Client: A phenylalanine on a helix stands out at the site I'm studying on a Sel1 repeat family protein.

The target is: MKQLMTLCVLALFGSSVSAQSYETAQDAFDARAWEAAAKLARAEAIKGNANSQGLLGQLYHFGQGGLPKSSELAVIWYSVSMANGNTAIEGLYNGAAFVFNEEELKGIEAKATTCLSSQYEKCD

The starting antibody Fv is: VH: EVQLVESGGGLVQPGRSLRLSCTASGFTFSKYAMSWVRQAPGKGLEWVAEIRIKVSGYHTEYAESVKGRFTISRDDSKSIVYLQMNSLRTEDTALYYCTRDTYYGSDSSKNYKIAMDVWGKGTTVTVSS VL: DIQMTQSPSSVSASVGDRVTITCRASQSVRKELNWYQQKPGKAPKLLIYAASKLQSGVPSRFSGSGSGTDFTLTISSLQPEDFASYFCQQMYDTPWTFGGGTKVEME

Consultant: Every complex we discuss is a computed model, so each outcome is a prediction rather than a measurement. Binder residues carry VH or VL and are numbered sequentially along each chain; unprefixed residues are the target's.

Client: The starting Fv has no reliable placement, so I have no contacts to go on. What do VH R52Y, V55L and D107G do with VL E32V?

Consultant: The modelled interface improves greatly, and this mutant becomes the template for further substitutions. VH Y52 rests against F62, VH L55 against I89 and L92, and VL V32 against F98 and V99, while the VH G107 backbone hydrogen-bonds to E90. Shedding charges probably suits this largely hydrophobic surface, though no single substitution can take the credit.

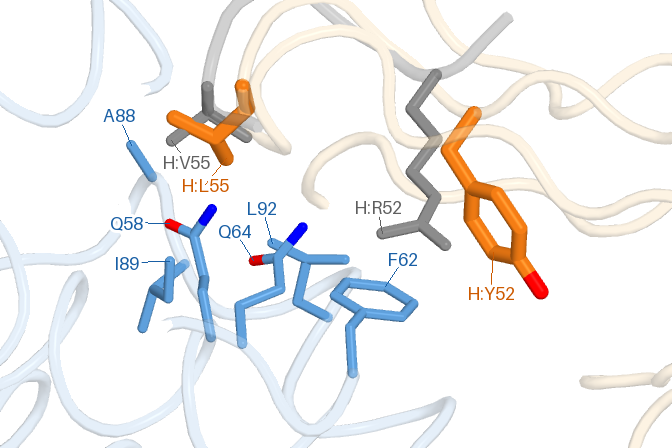
VH V55L and R52Y near F62, I89 and L92, with old side chains gray, new ones orange and target residues blue. Here and below, any dashes link polar atoms that lie close in one sampled model; some don't hold up in repeat predictions, and the text doesn't count them.

Client: VL K31, V32 and A50 all touch F98, and VL D93 forms a salt bridge with K69. What about VL K31G, V32W, A50G and D93R?

Consultant: That combination is expected to hurt. VL W32 meets F98 and bonds to its backbone, but loses V99, and the other three lose steady contact. The glycines likely leave F98 less enclosed, and arginine is a poor partner for positively charged K69.

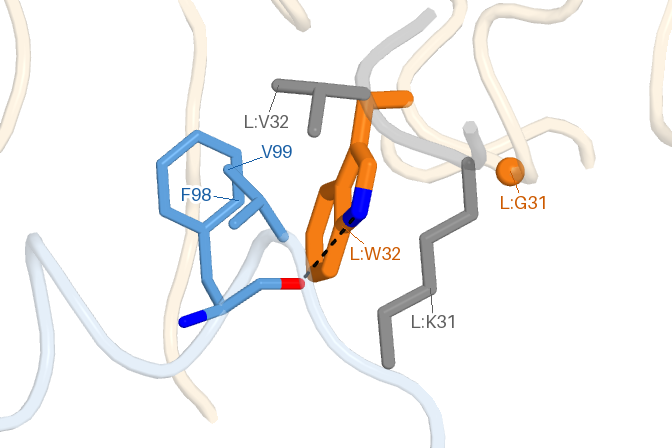
VL V32W and K31G beside target F98 and V99.

Client: Consider VH S56Y, S106I, G107D and Y112Q. In order, the old residues contact F62, the T87 backbone, E90, and the patch of N94, G95 and F98.

Consultant: This mutant is predicted to bind far more weakly. VH Y56 adds L92, but VH I106 and D107 disengage and VH Q112 loses G95. Aspartate near E90 may be repelled, one of several possible causes.

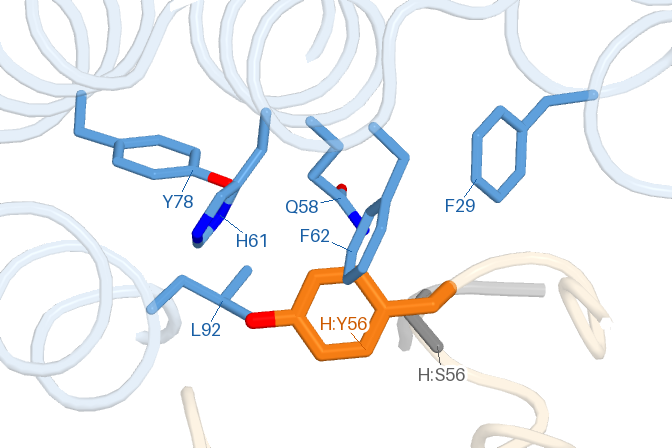
VH S56Y among target F29, F62 and L92.

Client: VH S56 and H59 both lie against F62, and the histidine hydrogen-bonds to Q64. How do VH S56T and H59F fare?

Consultant: The modelled interface improves, making this the template. VH T56 reaches L92 as well as F62, and VH F59 lies against F62 and Q64. Extra nonpolar contact seems to outweigh the lost hydrogen bond, although the two contributions aren't separated.

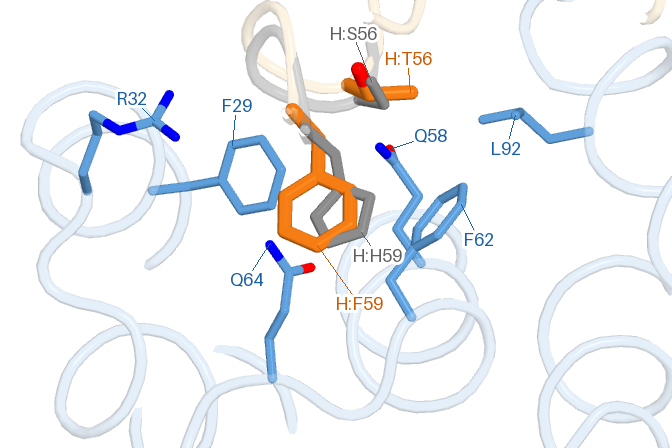
VH S56T and H59F with target F62, Q64 and L92.

Client: And VH L55H with T56L? The leucine sits against I89 and L92, the threonine against F62 and L92.

Consultant: Predicted binding is much weaker. VH H55 keeps a backbone bond to Q58 but loses both hydrophobic partners, while VH L56 adds Q58. Polar histidine probably suits that patch poorly, and its larger neighbour may crowd it.

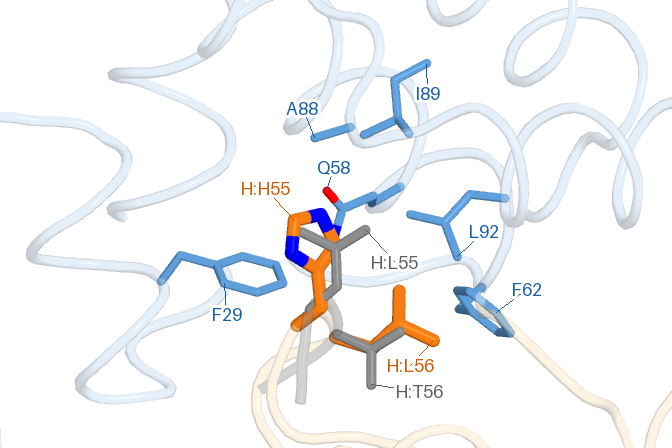
VH L55H and T56L near target Q58, F62, I89 and L92.

Client: VH Y112 covers N94, G95 and F98 and hydrogen-bonds to the G95 backbone. What happens with VH Y112G alone?

Consultant: The modelled interface deteriorates sharply. Glycine only grazes F98, and VH G107 loses its bond to E90; new contacts from VH Y103 and Y104 around target H61 don't compensate. Removing the whole side chain likely leaves a gap and loosens CDR-H3.

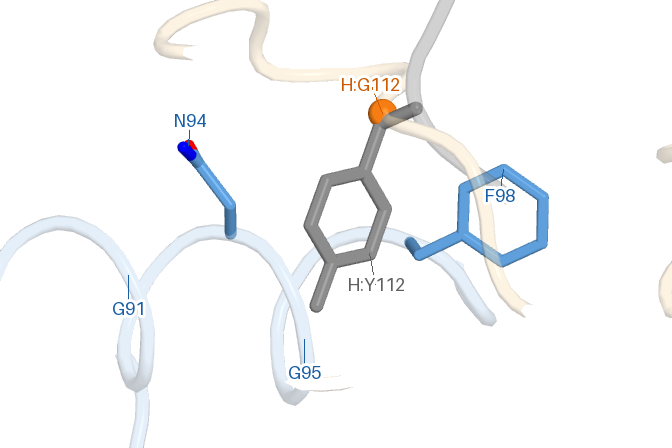
VH Y112G facing target N94, G95 and F98.

Client: Suppose VH T56S and F59H, both at F62, come with VH G57A and I114Y. The glycine's backbone bonds to R32, and the isoleucine touches G95 and F98.

Consultant: Predicted binding is about the same, so the template stays. VH A57 gains F29, VH H59 bonds to Q64 and VH Y114 to the G95 backbone. However, VH S56 makes only glancing contacts, and VH Y112 gives up G95 and F98. Gains and losses plausibly cancel.

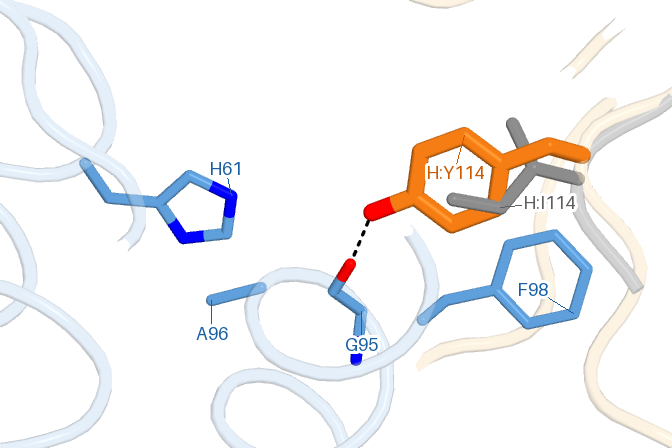
VH I114Y near target H61, G95 and F98.

Client: VH K113 only brushes F98. Does VH K113L matter?

Consultant: The modelled interface is essentially unchanged. Leucine also just skims F98, suggesting that this position contributes little direct contact.

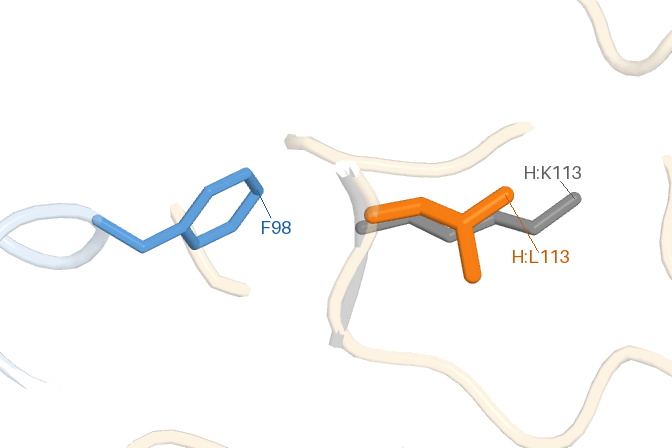
VH K113L beside target F98.

Client: Take VH T56M, Y112Q and K113V with VL T94D. The old VH residues lie at F62 and L92 or around F98, and VL T94 hydrogen-bonds to K69.

Consultant: Together they are expected to hurt badly. VL D94 forms a salt bridge with K69 and VH M56 keeps both partners, but VH Q112 retains only F98, VH V113 has no steady contact, and the E90 bond disappears. A loosened CDR-H3 is the likely cost.

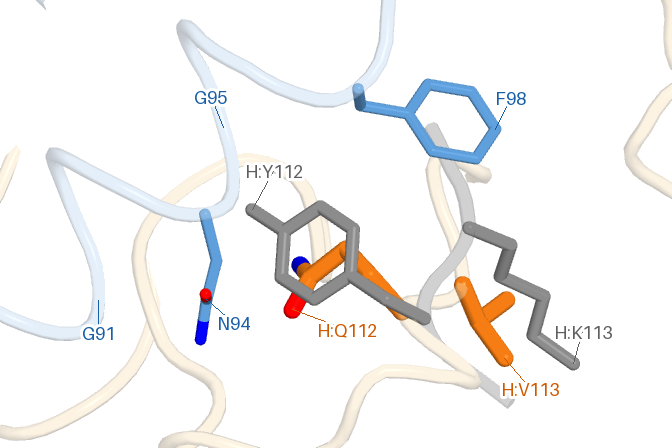
VH Y112Q and K113V with target N94, G95 and F98.

Client: What of VH G57H and VL T94V, where the old residues hydrogen-bond to R32 and K69 respectively?

Consultant: Predicted binding holds level, and neither is carried forward. VH H57 keeps the R32 bond, leans on F29, D30 and R32, and bonds to the D30 backbone. VL V94 lacks the hydroxyl for K69, which may offset that gain.

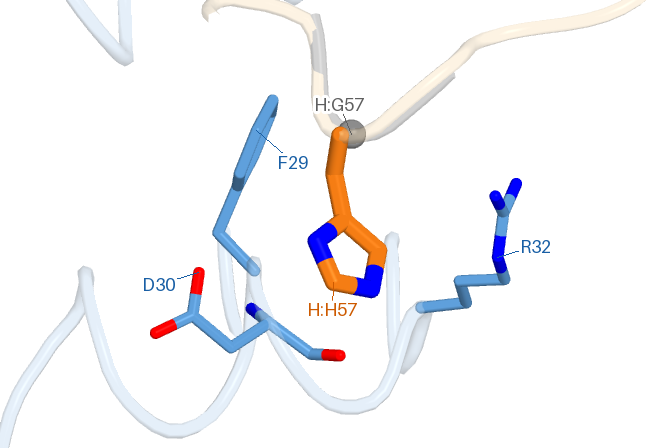
VH G57H beside target F29, D30 and R32.

Client: VH Y52 touches F62, and VH S108 hydrogen-bonds to N94. How about VH Y52T with S108I?

Consultant: The modelled interface deteriorates greatly. VH T52 still touches F62, but VH I108 hardly reaches N94, and VH Y112 loses its G95 bond. Both the missing ring and the lost hydrogen bonds could contribute.

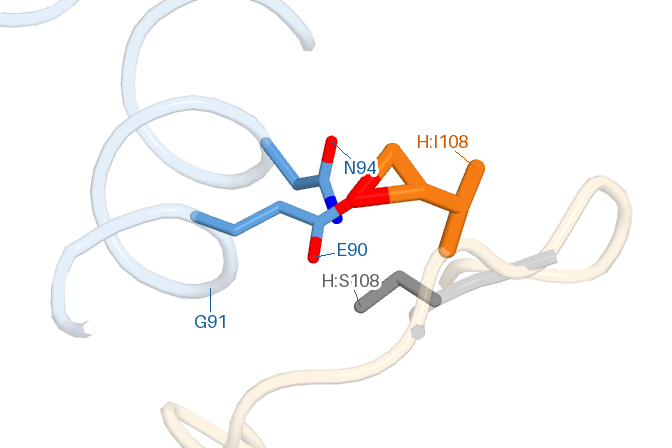
VH S108I near target E90, G91 and N94.

Client: Another mutant combines VH F59H and Y104K with VL R30Y and V32A. VH F59 touches F62 and Q64, and VH Y104 touches L92. The VL pair covers F98, V99 and F100, with the arginine bridging to E104.

Consultant: It is predicted to bind about as tightly as the template, which stays. VH H59 keeps only F62, VL A32 only F98, and VH K104 makes little contact. VL Y30 trades the salt bridge for contact with N101, and VH G105 gains a backbone bond with G91, which may compensate.

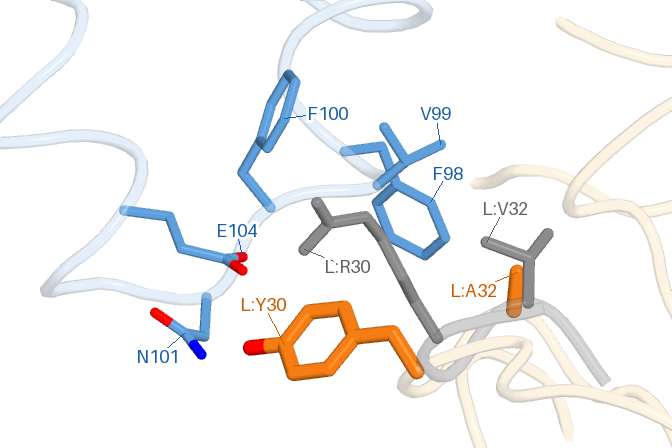
VL R30Y and V32A with target F98, V99, F100, N101 and E104.

Client: VH G57 offers just its backbone bond to R32. What does VH G57S do?

Consultant: It is expected to help, and this mutant becomes the template. Serine keeps that bond, nestles against F29 and hydrogen-bonds to its backbone. A small hydroxyl side chain apparently fits this edge of the site well.

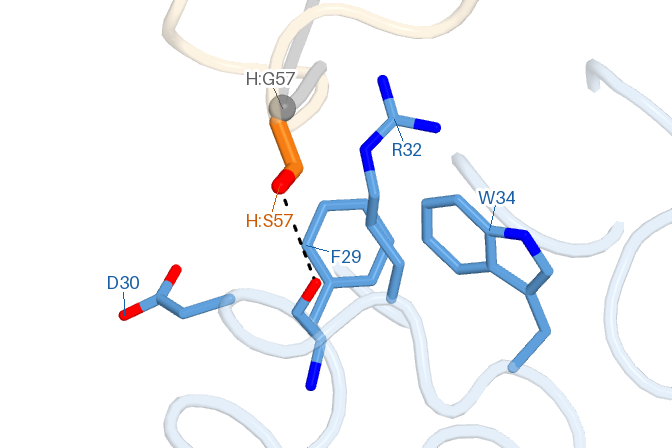
VH G57S among target F29, D30, R32 and W34.

Client: Now VH S57G, F59H and Y104K with VL V32A? In order, the old residues touch F29 and R32; F62 and Q64; L92; and F98 and V99.

Consultant: Much weaker binding is predicted, and the Fv shifts on the target. These positions lose F29, L92 and V99, though VH H59 bonds to Q64. Three of the substitutions are tolerated alongside VL R30Y, so the difference may reflect losing the serine, lacking that tyrosine, or both.

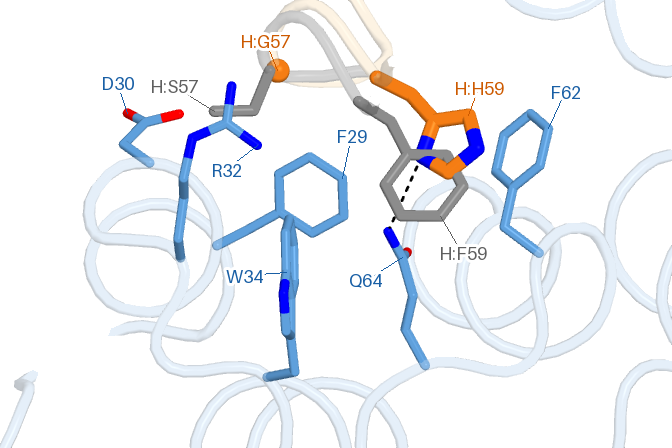
VH S57G and F59H near target F29, R32, F62 and Q64.

Client: What about VH G107E and Y112T, given the glycine's bond to E90 and the tyrosine's hold on N94, G95 and F98?

Consultant: Little change in binding is predicted, and the template stands. VH E107 scarcely meets E90, VH T112 keeps N94 and F98, and VH Y104 picks up G91. The contacts don't explain this tolerance, since glutamine keeps the same partners in a mutant that fares far worse.

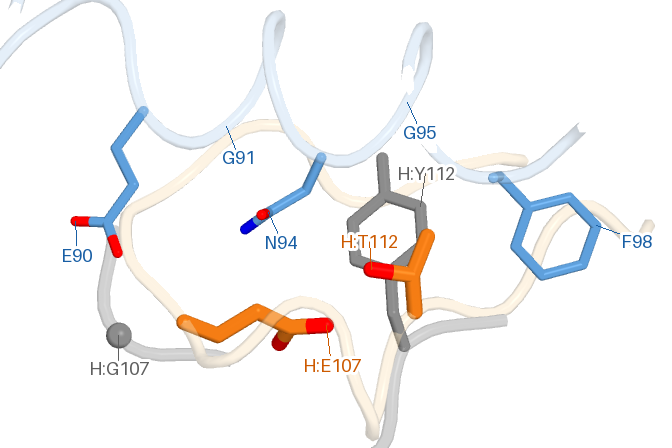
VH Y112T and G107E with target E90, N94, G95 and F98.

Client: VH Y52 lies on F62, and the VH Y58 backbone bonds to R32. What follows from VH Y52G and Y58E?

Consultant: The modelled interface deteriorates. VH E58 makes a salt bridge with R32, but VH G52 has no lasting contact. The new charge pair probably cannot repay the lost packing on F62.

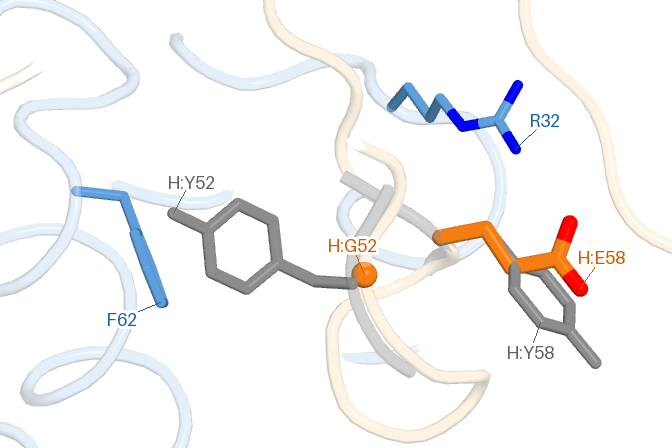
VH Y58E and Y52G beside target R32 and F62.

Client: And VH F59I with Y112D? The phenylalanine touches F62 and Q64, the tyrosine N94, G95 and F98.

Consultant: This mutant is predicted to bind more weakly. VH I59 keeps F62 and exchanges Q64 for W34, while VH D112 retains only F98. A carboxylate beside that ring is plausibly unfavourable, though either substitution could be responsible.

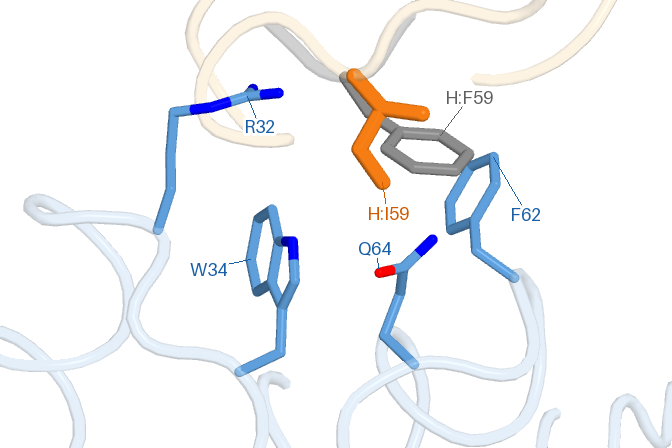
VH F59I among target W34, F62 and Q64.

Client: Which design ranks highest overall?

Consultant: The template carrying VH R52Y, V55L, S56T, G57S, H59F and D107G with VL E32V. Its interface is confidently modelled, and it is predicted to bind far more tightly than the starting Fv.

Its sequence is: VH: EVQLVESGGGLVQPGRSLRLSCTASGFTFSKYAMSWVRQAPGKGLEWVAEIYIKLTSYFTEYAESVKGRFTISRDDSKSIVYLQMNSLRTEDTALYYCTRDTYYGSGSSKNYKIAMDVWGKGTTVTVSS VL: DIQMTQSPSSVSASVGDRVTITCRASQSVRKVLNWYQQKPGKAPKLLIYAASKLQSGVPSRFSGSGSGTDFTLTISSLQPEDFASYFCQQMYDTPWTFGGGTKVEME

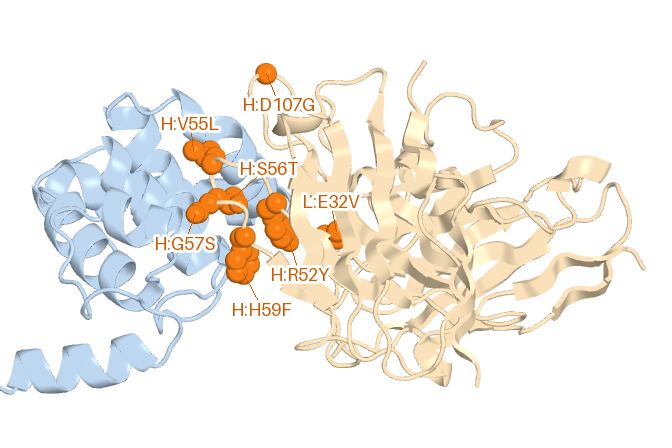
The whole final complex, with the target pale blue, the binder pale orange and side chains that differ from the start as orange spheres.

Client: So what does this target want from a binder?

Consultant: The predictions favor covering two hydrophobic patches. At F62, I89 and L92, that means aromatic rings at VH 52 and 59, leucine at VH 55 and compact threonine at VH 56. Around F98 and V99, it means VH Y112 and I114 with VL V32, supported by VL K31 and A50.

At the polar rim, they favor serine at VH 57 for the F29 backbone. The best model also pairs VH G107 with E90, VL D93 and T94 with K69, and VL R30 with E104, although several of these can change in combination without a predicted penalty.

They argue against glycine at VH 112, where threonine is tolerated in one pairing. Less certainly, because these substitutions come in groups, they disfavor glutamine or aspartate there, small residues at VH 52, histidine at VH 55, and stripping the VL side chains around F98. Neither mutant that adds a salt bridge while giving up packing is expected to help.